Researcher: The target is the acetyltransferase YpeA, with this sequence: MKIRPFETRDTDEVIMLWEACALTRPWNNPALDIQRKSALDDDLFLVGEKDGMIAGTVMAGYEGHRGWINYLAVAPSARHCGLGKQLMINVEARLLELGCPKINLQIRHGNDAVIAFYEAIGFSTDACVSMGKRLIPDA

The starting minibinder is: GKERFVFAVDKNNNVTQVGTSPSAAKGYDSITIDLDSEDEGRVRITYKALGGSDDDAITADVELSAARQERLKPHLLELARIFLRFVKASQ

Backbone model:
């Protein structure tokens, strides 16, 4: 099993994986998300390969104040391999190398399984409100 | 080039940098961070429980170029602490 930066040839498999993991939404275009992230060229968009196939992803960012995690995905067929943890240690090492002091992320209300995953690897809930504003519609 | 950094882990999960040789962590669980700057570059992080065998060691590999490994060096204690958290989450 190999964890590496995303490459353009991975695009179709990554989108299929995100769809299978219910990470795509009608108001977000996954191909545009990939295009925008690839243009940053920051080696923080990682894929996990198993047997020559994409079995996991993580899309991270560092804006100079906080690291961010989006699109952490693990194929159902690969969920007993520890791939999610391996993806996260790789991202955290890369963020640490950049001097990132703290990582933030958002979890949909009621997703207790995902909350438990991140708590187990050292995340805790911040006492704050999450707010968003759409600038460009994808649809 | 290759460089090795060794960290001792006590029973309360406190992590202390103790040297560059495996014997520096004698009497403790250990975390070893190996920096290999050849080719694409590799950082290997290994946890080994006191009294455990090499076959029971838990390892993570991170591909980082030599230049990025140099930027990581000031943070190796924090990297060891991060990895310990992942190890304990697996148990």
């Amino acid at each position: 099993m190999k964890i590496r930066p995303f490459e353009t040839r991975d695009t179709d498999e990554v989108i299929m994986l995100w769809e299978a993991c219910a990470l795509t939404r009608p108001w977000n275009n996954p191909a545009l998300d990939i295009q925008r992230k690839s243009a940053l060229d920051d080696d923080l968009f990682l894929v996990g390969e198993k047997d020559g196939m994409i079995a996991g992803t993580v899309m991270a960012g560092y804006e100079g104040h906080r690291g961010w995690i989006n699109y952490l995905a693990v194929a159902p067929s690969a969920r007993h391999c520890g791939l999610g943890k391996q993806l996260m240690i790789n991202v955290e090492a890369r963020l640490l190398e950049l001097g990132c002091p703290k990582i933030n992320l958002q979890i949909r209300h009621g997703n207790d399984a995902v909350i438990a995953f991140y708590e187990a690897i050292g995340f805790s809930t911040d006492a704050c409100v999450s707010m968003g504003k759409r600038l460009i519609p994808d649809a | 080039g290759k460089e090795r950094f060794v960290f001792a882990v006590d029973k309360n999960n406190n992590v202390t940098q103790v040297g560059t040789s495996p014997s520096a962590a004698k009497g403790y669980d250990s975390i070893t961070i190996d920096l290999d700057s050849e080719d694409e570059g590799r950082v290997r992080i290994t946890y080994k429980a006191l009294g455990g065998s090499d076959d029971d060691a838990i390892t993570a590999d991170v591909e980082l170029s030599a230049a990025r490994q140099e930027r990581l060096k000031p943070h190796l204690l924090e990297l060891a602490r991060i990895f310990l958290r992942f190890v304990k989450a697996s148990q």

Modeller: All structures and binding outcomes here are computed predictions, and none has been measured.

Researcher: What happens with the swap D61M, in the binder's fifth strand?

Modeller: Predicted binding is about the same. The binder's Asp61 makes a backbone hydrogen bond to target Asn90, and methionine keeps it, probably because the bond depends little on the side chain. The starting design remains the template, the best design so far, on which each variant is built.

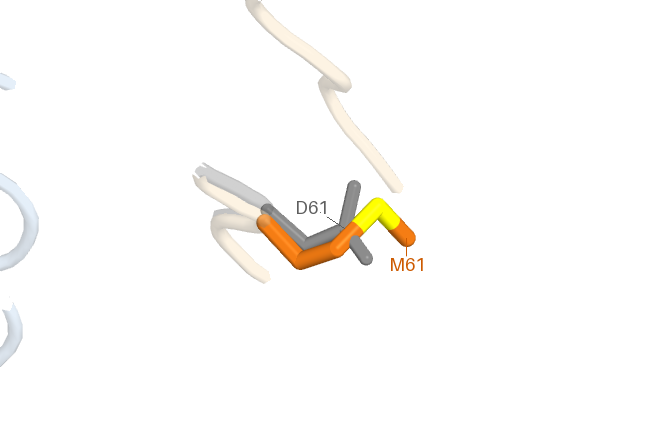
Close-up of D61M, with the old side chain gray and the new one orange; target residues, blue in these views, are too distant to appear here. The close-ups each come from a single predicted structure, whose polar contacts are dashed; the text follows the consensus of the predictions, so the two can differ.

Researcher: And V62E, next along that strand?

Modeller: That variant is predicted to bind far more weakly. The binder's Val62 rests against target Asn90 and Ala93, whereas glutamate touches only Asn90. The neighbouring backbone hydrogen bonds to target Asn90 and Arg94 disappear, as does the salt bridge from binder Arg68 to target Asp43. A longer, charged side chain seems to unseat the strand.

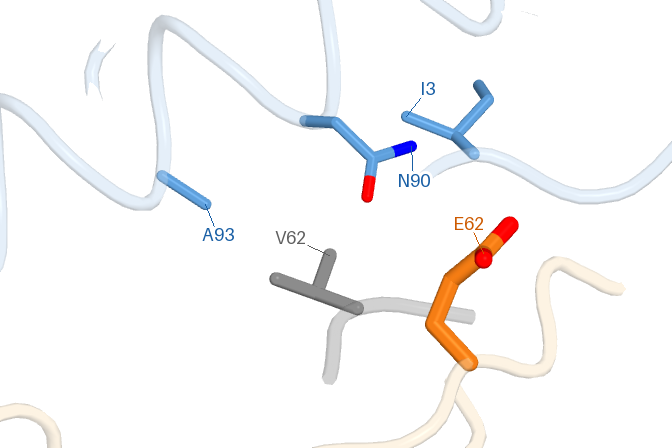
V62E beside target Ile3, Asn90 and Ala93.

Researcher: What about E63D in the same strand, with H75Q in the loop between the binder's helices?

Modeller: The model sees no real difference, so the template stays. Aspartate retains the backbone hydrogen bond to target Arg94, and glutamine lies against target Leu96 as histidine does. Both swaps exchange one polar side chain for another without finding a new partner.

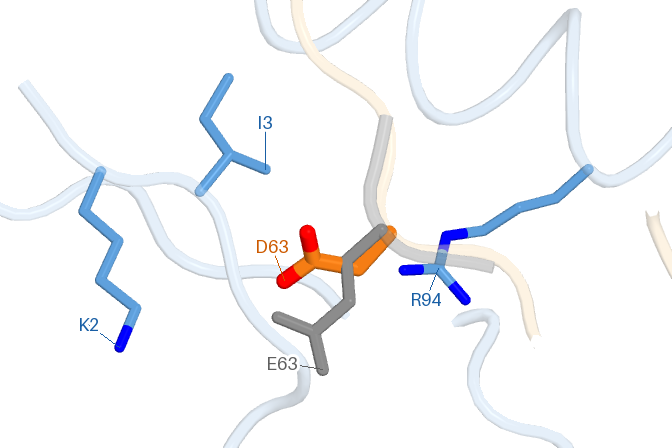
E63D with target Lys2, Ile3 and Arg94.

Researcher: How does V62N fare together with L72G, in the first helix?

Modeller: It is a large predicted loss. In the template, binder Val62 meets target Asn90 and Ala93, and binder Leu72 meets target Leu96 and Glu97. The variant cannot be placed reliably on the target, so its contacts are unknown. Asparagine adds polarity, while glycine removes a hydrophobic side chain and can loosen a helix; either could be responsible.

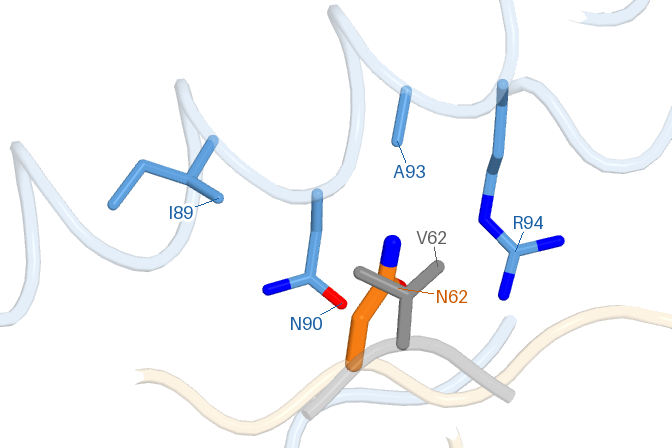
V62N among target Ile89, Asn90, Ala93 and Arg94.

Researcher: And A60Y in the fifth strand, paired with H75R in the loop?

Modeller: This variant is predicted to bind more tightly, and it becomes the template. The binder's Ala60 only grazes target Ile89, but tyrosine spreads across target Lys85, Gln86 and Ile89, while binder Arg75 keeps the contact with target Leu96. Elsewhere, binder Arg68 settles against target Arg94 and loses its salt bridge to target Asp43, and binder Phe83 leaves target Ile89. The ring's broader coverage is a plausible benefit, though this variant cannot divide the credit between the swaps.

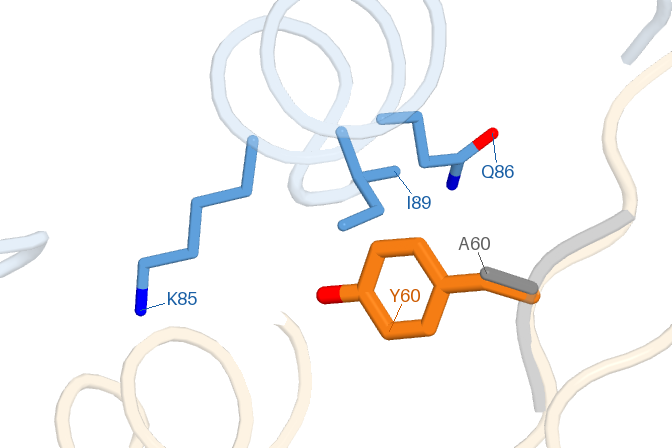
A60Y next to target Lys85, Gln86 and Ile89.

Researcher: What does I45L do, in the fourth strand?

Modeller: It brings a predicted gain and is carried into the template. The binder's Ile45 has no consistent contact with the target, whereas leucine reaches target Ile89. The side chains are the same size, but leucine branches farther from the backbone, which may put its methyl groups within reach of that hydrophobic surface.

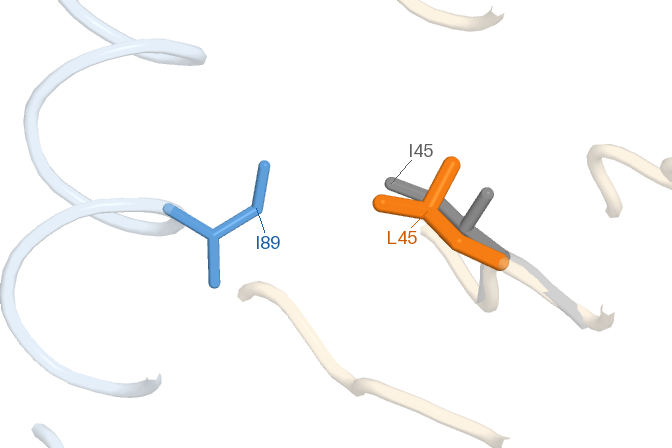
I45L and target Ile89.

Researcher: What about L72V, in the first helix?

Modeller: Expected binding is essentially unchanged, and the template keeps leucine. Valine touches the same target residues, Leu96 and Glu97, so a smaller hydrophobic side chain appears sufficient. Binder Val62 also picks up target Ile89, and binder Glu63 forms a salt bridge with target Arg94, without any clear benefit.

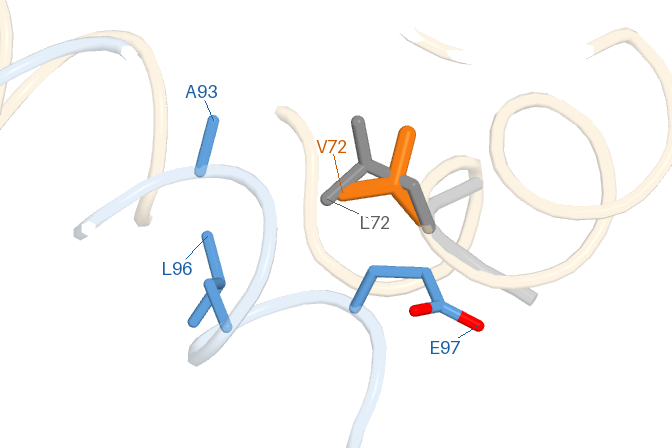
L72V near target Ala93, Leu96 and Glu97.

Researcher: And V62A, back in the fifth strand?

Modeller: By the model, that variant is much less likely to bind. Alanine still touches target Asn90 but gives up valine's contact with target Ala93. Glutamate loses the same contact, which suggests that this spot needs a nonpolar side chain with enough bulk to fill it. Valine stays.

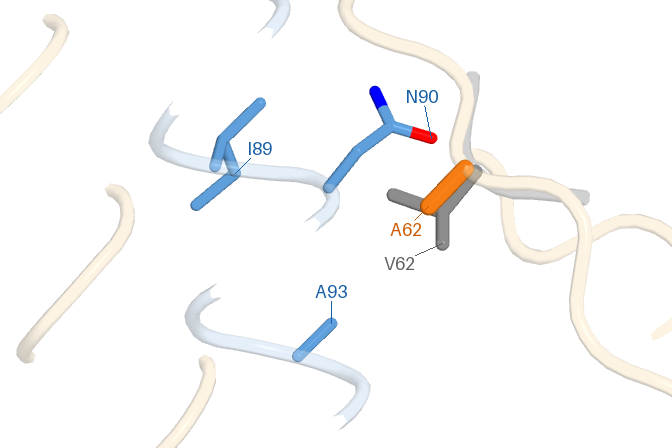
V62A with target Ile89, Asn90 and Ala93.

Researcher: How does E63Y, one position along, turn out?

Modeller: It is expected to be a stronger binder and becomes the template. Binder Tyr63 keeps glutamate's backbone hydrogen bond to target Arg94, adds another to target Asn90, and leans on target Ile3. The binder's Val62 and Phe83 both gain contact with target Ile89. The ring offers a nonpolar face that glutamate and aspartate lack, and it may help seat the strand more closely.

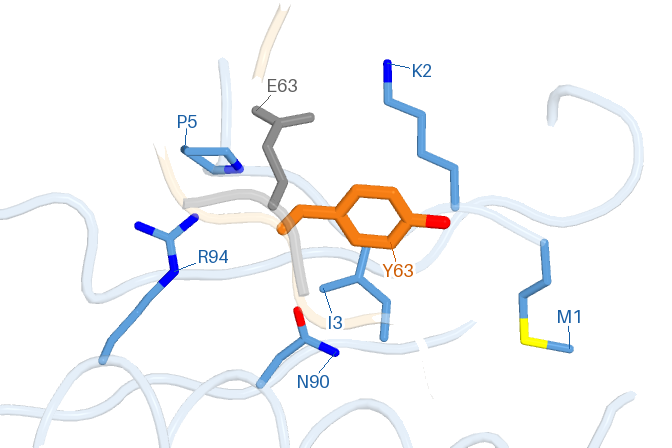
E63Y with nearby target residues, including Ile3, Asn90 and Arg94.

Researcher: What comes of R85I, in the binder's second helix?

Modeller: There is no appreciable change in predicted binding, so arginine stays. Binder Arg85 only brushes target Ala120, Ile121 and Gly122. Isoleucine makes firmer hydrophobic contact with target Ile121, but binder Ile82 loses touch with target Glu92, and the effects may cancel.

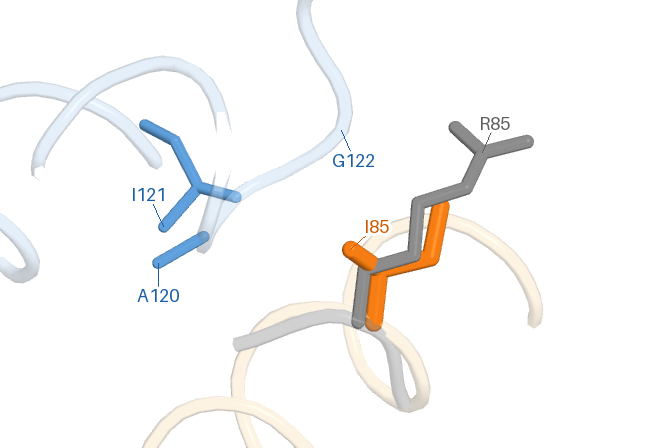
R85I beside target Ala120, Ile121 and Gly122.

Researcher: And V62Q in the fifth strand, with R68D in the first helix?

Modeller: The pair is predicted to bind far more weakly, and no trustworthy bound arrangement emerges. In the template, binder Val62 nestles against target Ile89, Asn90 and Ala93, while binder Arg68 forms a salt bridge with target Glu97 and a hydrogen bond to the backbone of target Asp42. Aspartate could be repelled by those acidic neighbours, and glutamine is longer and more polar than valine. Since other swaps of binder Val62 are so costly alone, the charge reversal's share is unclear.

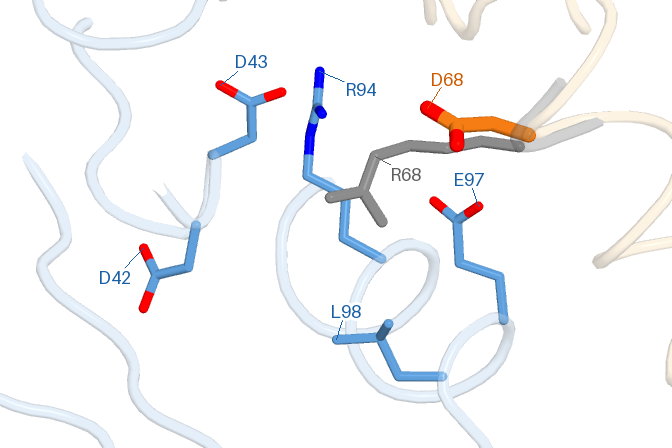
R68D among target Asp42, Asp43, Arg94, Glu97 and Leu98.

Researcher: What about F86W, in the second helix?

Modeller: The predicted loss is large. Binder Phe86 sits among target Lys85, Met88, Ile89, Glu92 and Ile121. Tryptophan touches all of them and adds a hydrogen bond to target Glu92, yet binder Ile82 comes away from that glutamate and binder Phe83 from target Ile89. The larger ring probably disturbs the fit of the surrounding helix, at a cost the hydrogen bond does not repay.

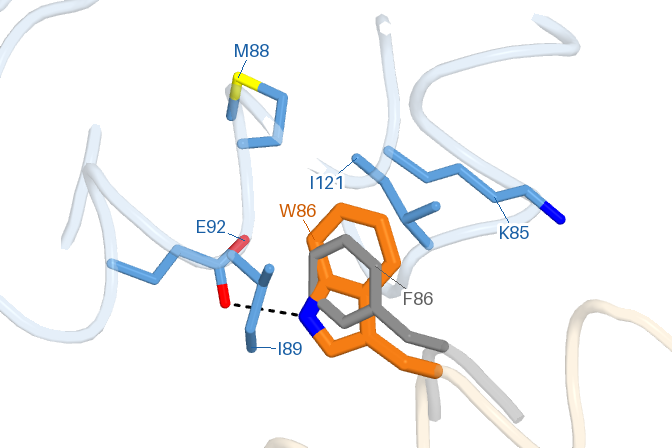
F86W surrounded by target Lys85, Met88, Ile89, Glu92 and Ile121.

Researcher: How does the loop respond to R75I?

Modeller: The variant is expected to bind about as well as the template, which keeps arginine. Either side chain lies against target Leu96, although with isoleucine the binder's Leu79 loses its own contact there. A positive charge does not appear essential at this position.

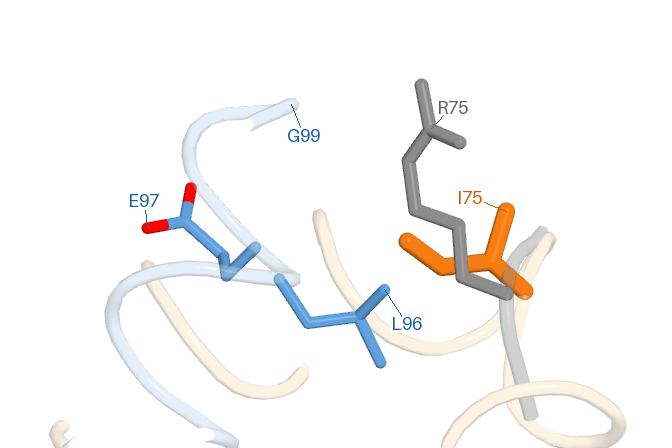
R75I near target Leu96, Glu97 and Gly99.

Researcher: And Y63Q in the fifth strand, with A89I near the end of the second helix?

Modeller: That is expected to be a weaker binder. Glutamine preserves the backbone hydrogen bonds to target Asn90 and Arg94 but lacks tyrosine's contact with target Ile3. The new isoleucine touches target Ala120 just as alanine does, and binder Phe83 parts from target Ile89. Losing the ring is a likely cause, given the E63Y result, but A89I may contribute.

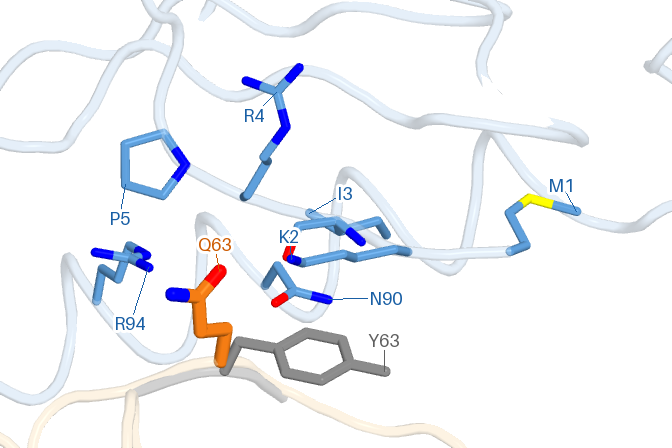
Y63Q with nearby target residues, including Ile3, Asn90 and Arg94.

Researcher: What does R85K do in the second helix?

Modeller: Predicted binding holds level, and the template is unchanged. Like arginine, the binder's new lysine merely skims target Ala120, Ile121 and Gly122, while binder Ile82 loses contact with target Glu92. Taken with R85I, this points to a tolerant position at the edge of the interface.

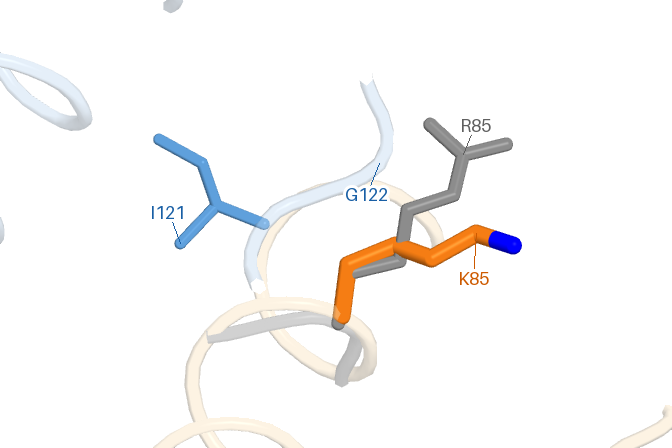
R85K beside target Ile121 and Gly122.

Researcher: And E78I, earlier in that helix?

Modeller: It gives neither a predicted gain nor a loss, so glutamate stays. Both side chains rest on target Leu96. Binder Arg85 gains hydrogen bonds to the backbone of target Glu119 and Ala120 and contact with target Gly122, while binder Ile82 slips off target Glu92. Isoleucine might seem the more natural partner for a leucine, but the nonpolar stem of glutamate may serve equally well.

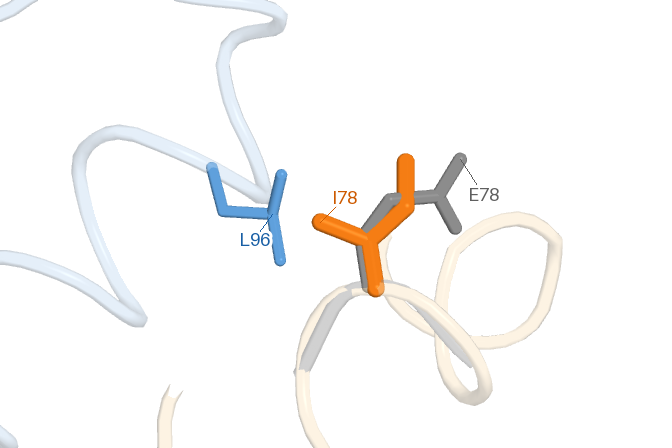
E78I and target Leu96.

Researcher: What about Y60F in the fifth strand, combined with E78R in the second helix?

Modeller: The model finds this about as likely to bind as the template, and neither swap is kept. Phenylalanine covers target Lys85, Gln86 and Ile89 as tyrosine does, suggesting that the hydroxyl is dispensable. Arginine takes over glutamate's contact with target Leu96 despite the opposite charge. Binder Leu79 loses its contacts with target Ala93 and Leu96, with no evident net cost.

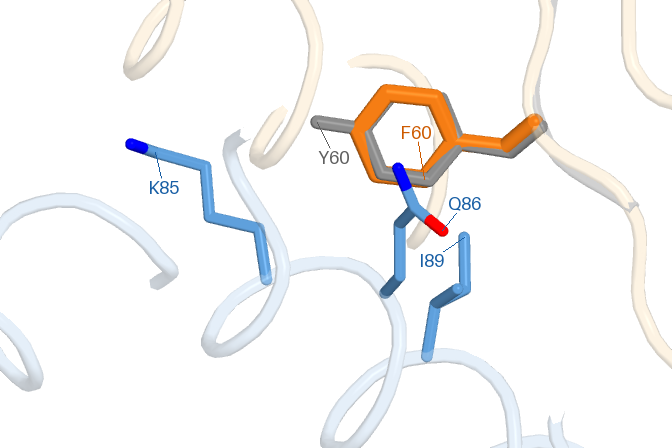
Y60F next to target Lys85, Gln86 and Ile89.

Researcher: What happens with R75H, which returns the loop to its starting residue?

Modeller: It is predicted to bind more weakly, so arginine remains. Histidine still touches target Leu96, but binder Tyr60 loses contact with target Gln86. This suggests that H75R contributes to the earlier paired gain. The local contacts do not explain why, and charge alone is an unlikely reason, because isoleucine does about as well as arginine.

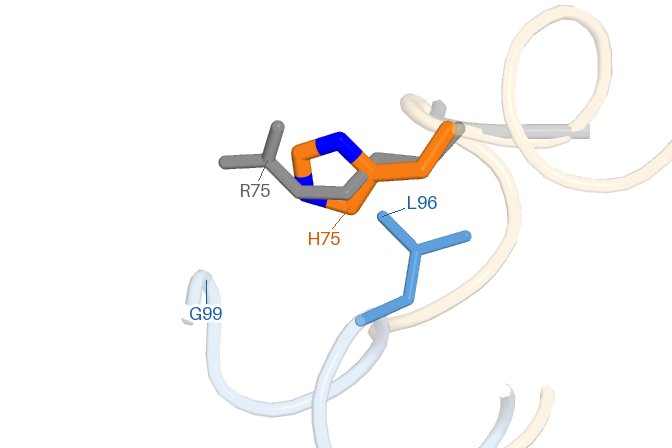
R75H near target Leu96 and Gly99.

Researcher: And L45Y in the fourth strand, with A89Y in the second helix?

Modeller: That variant is expected to be a much weaker binder. Binder Tyr45 keeps leucine's contact with target Ile89, and binder Tyr89 extends beyond target Ala120 to Ile121 and Gly122. Binder Ser90 gains a hydrogen bond to target Lys85, but binder Tyr63 lifts off target Ile3. The added bulk may shift the binder out of position, though neither swap can be singled out.

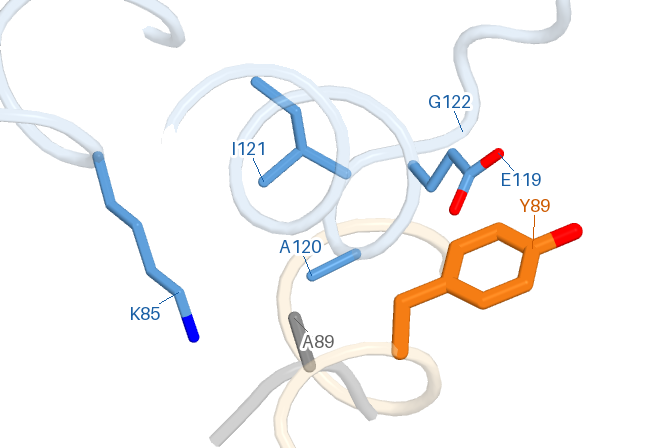
A89Y with target Lys85, Glu119, Ala120, Ile121 and Gly122.

Researcher: Which design comes out best overall?

Modeller: The template carrying I45L, A60Y, E63Y and H75R, which is predicted to bind far more tightly than the starting design, with a confidently modelled interface. Its sequence is: GKERFVFAVDKNNNVTQVGTSPSAAKGYDSITIDLDSEDEGRVRLTYKALGGSDDDAITYDVYLSAARQERLKPRLLELARIFLRFVKASQ

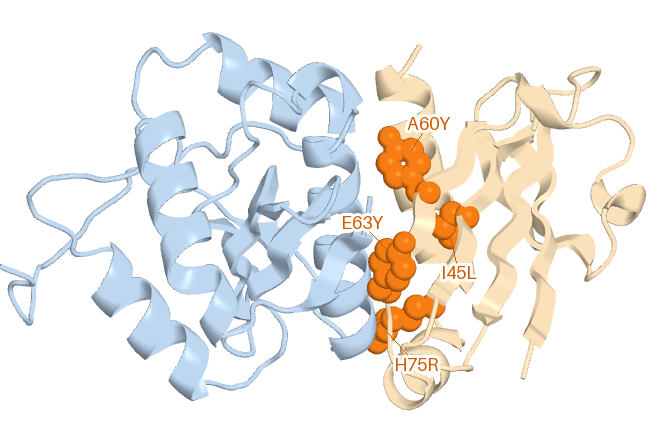
The whole final complex, with the target pale blue, the binder pale orange and the side chains that differ from the start as orange spheres.

Researcher: So what does this target want from a binder?

Modeller: The predictions favor closely fitted, largely hydrophobic packing along the target helix that carries Ile89, Ala93 and Leu96, alongside backbone hydrogen bonds from binder positions 61 and 63 to target Asn90 and Arg94. The binder's Val62 and Phe86 look central to that fit. Around them, the model prefers leucine at binder position 45 to reach target Ile89, and tyrosine at 63 to reach target Ile3. Either tyrosine or phenylalanine at 60 covers target Lys85, Gln86 and Ile89, although the ring's separate contribution is unknown.

Near target Leu96, the predictions accept leucine or valine at binder position 72 and favor arginine or isoleucine over histidine at 75. The binder's Arg68 and Arg71 form salt bridges with target Glu97 and seem worth keeping, though neither is swapped alone. Binder positions 61, 78 and 85 tolerate the alternatives tried.

The model argues against shrinking binder Val62 or making it polar or charged, against enlarging binder Phe86 to tryptophan, and against placing tyrosines at binder positions 45 and 89 together. Added contacts appear to help most when the existing packing stays in place.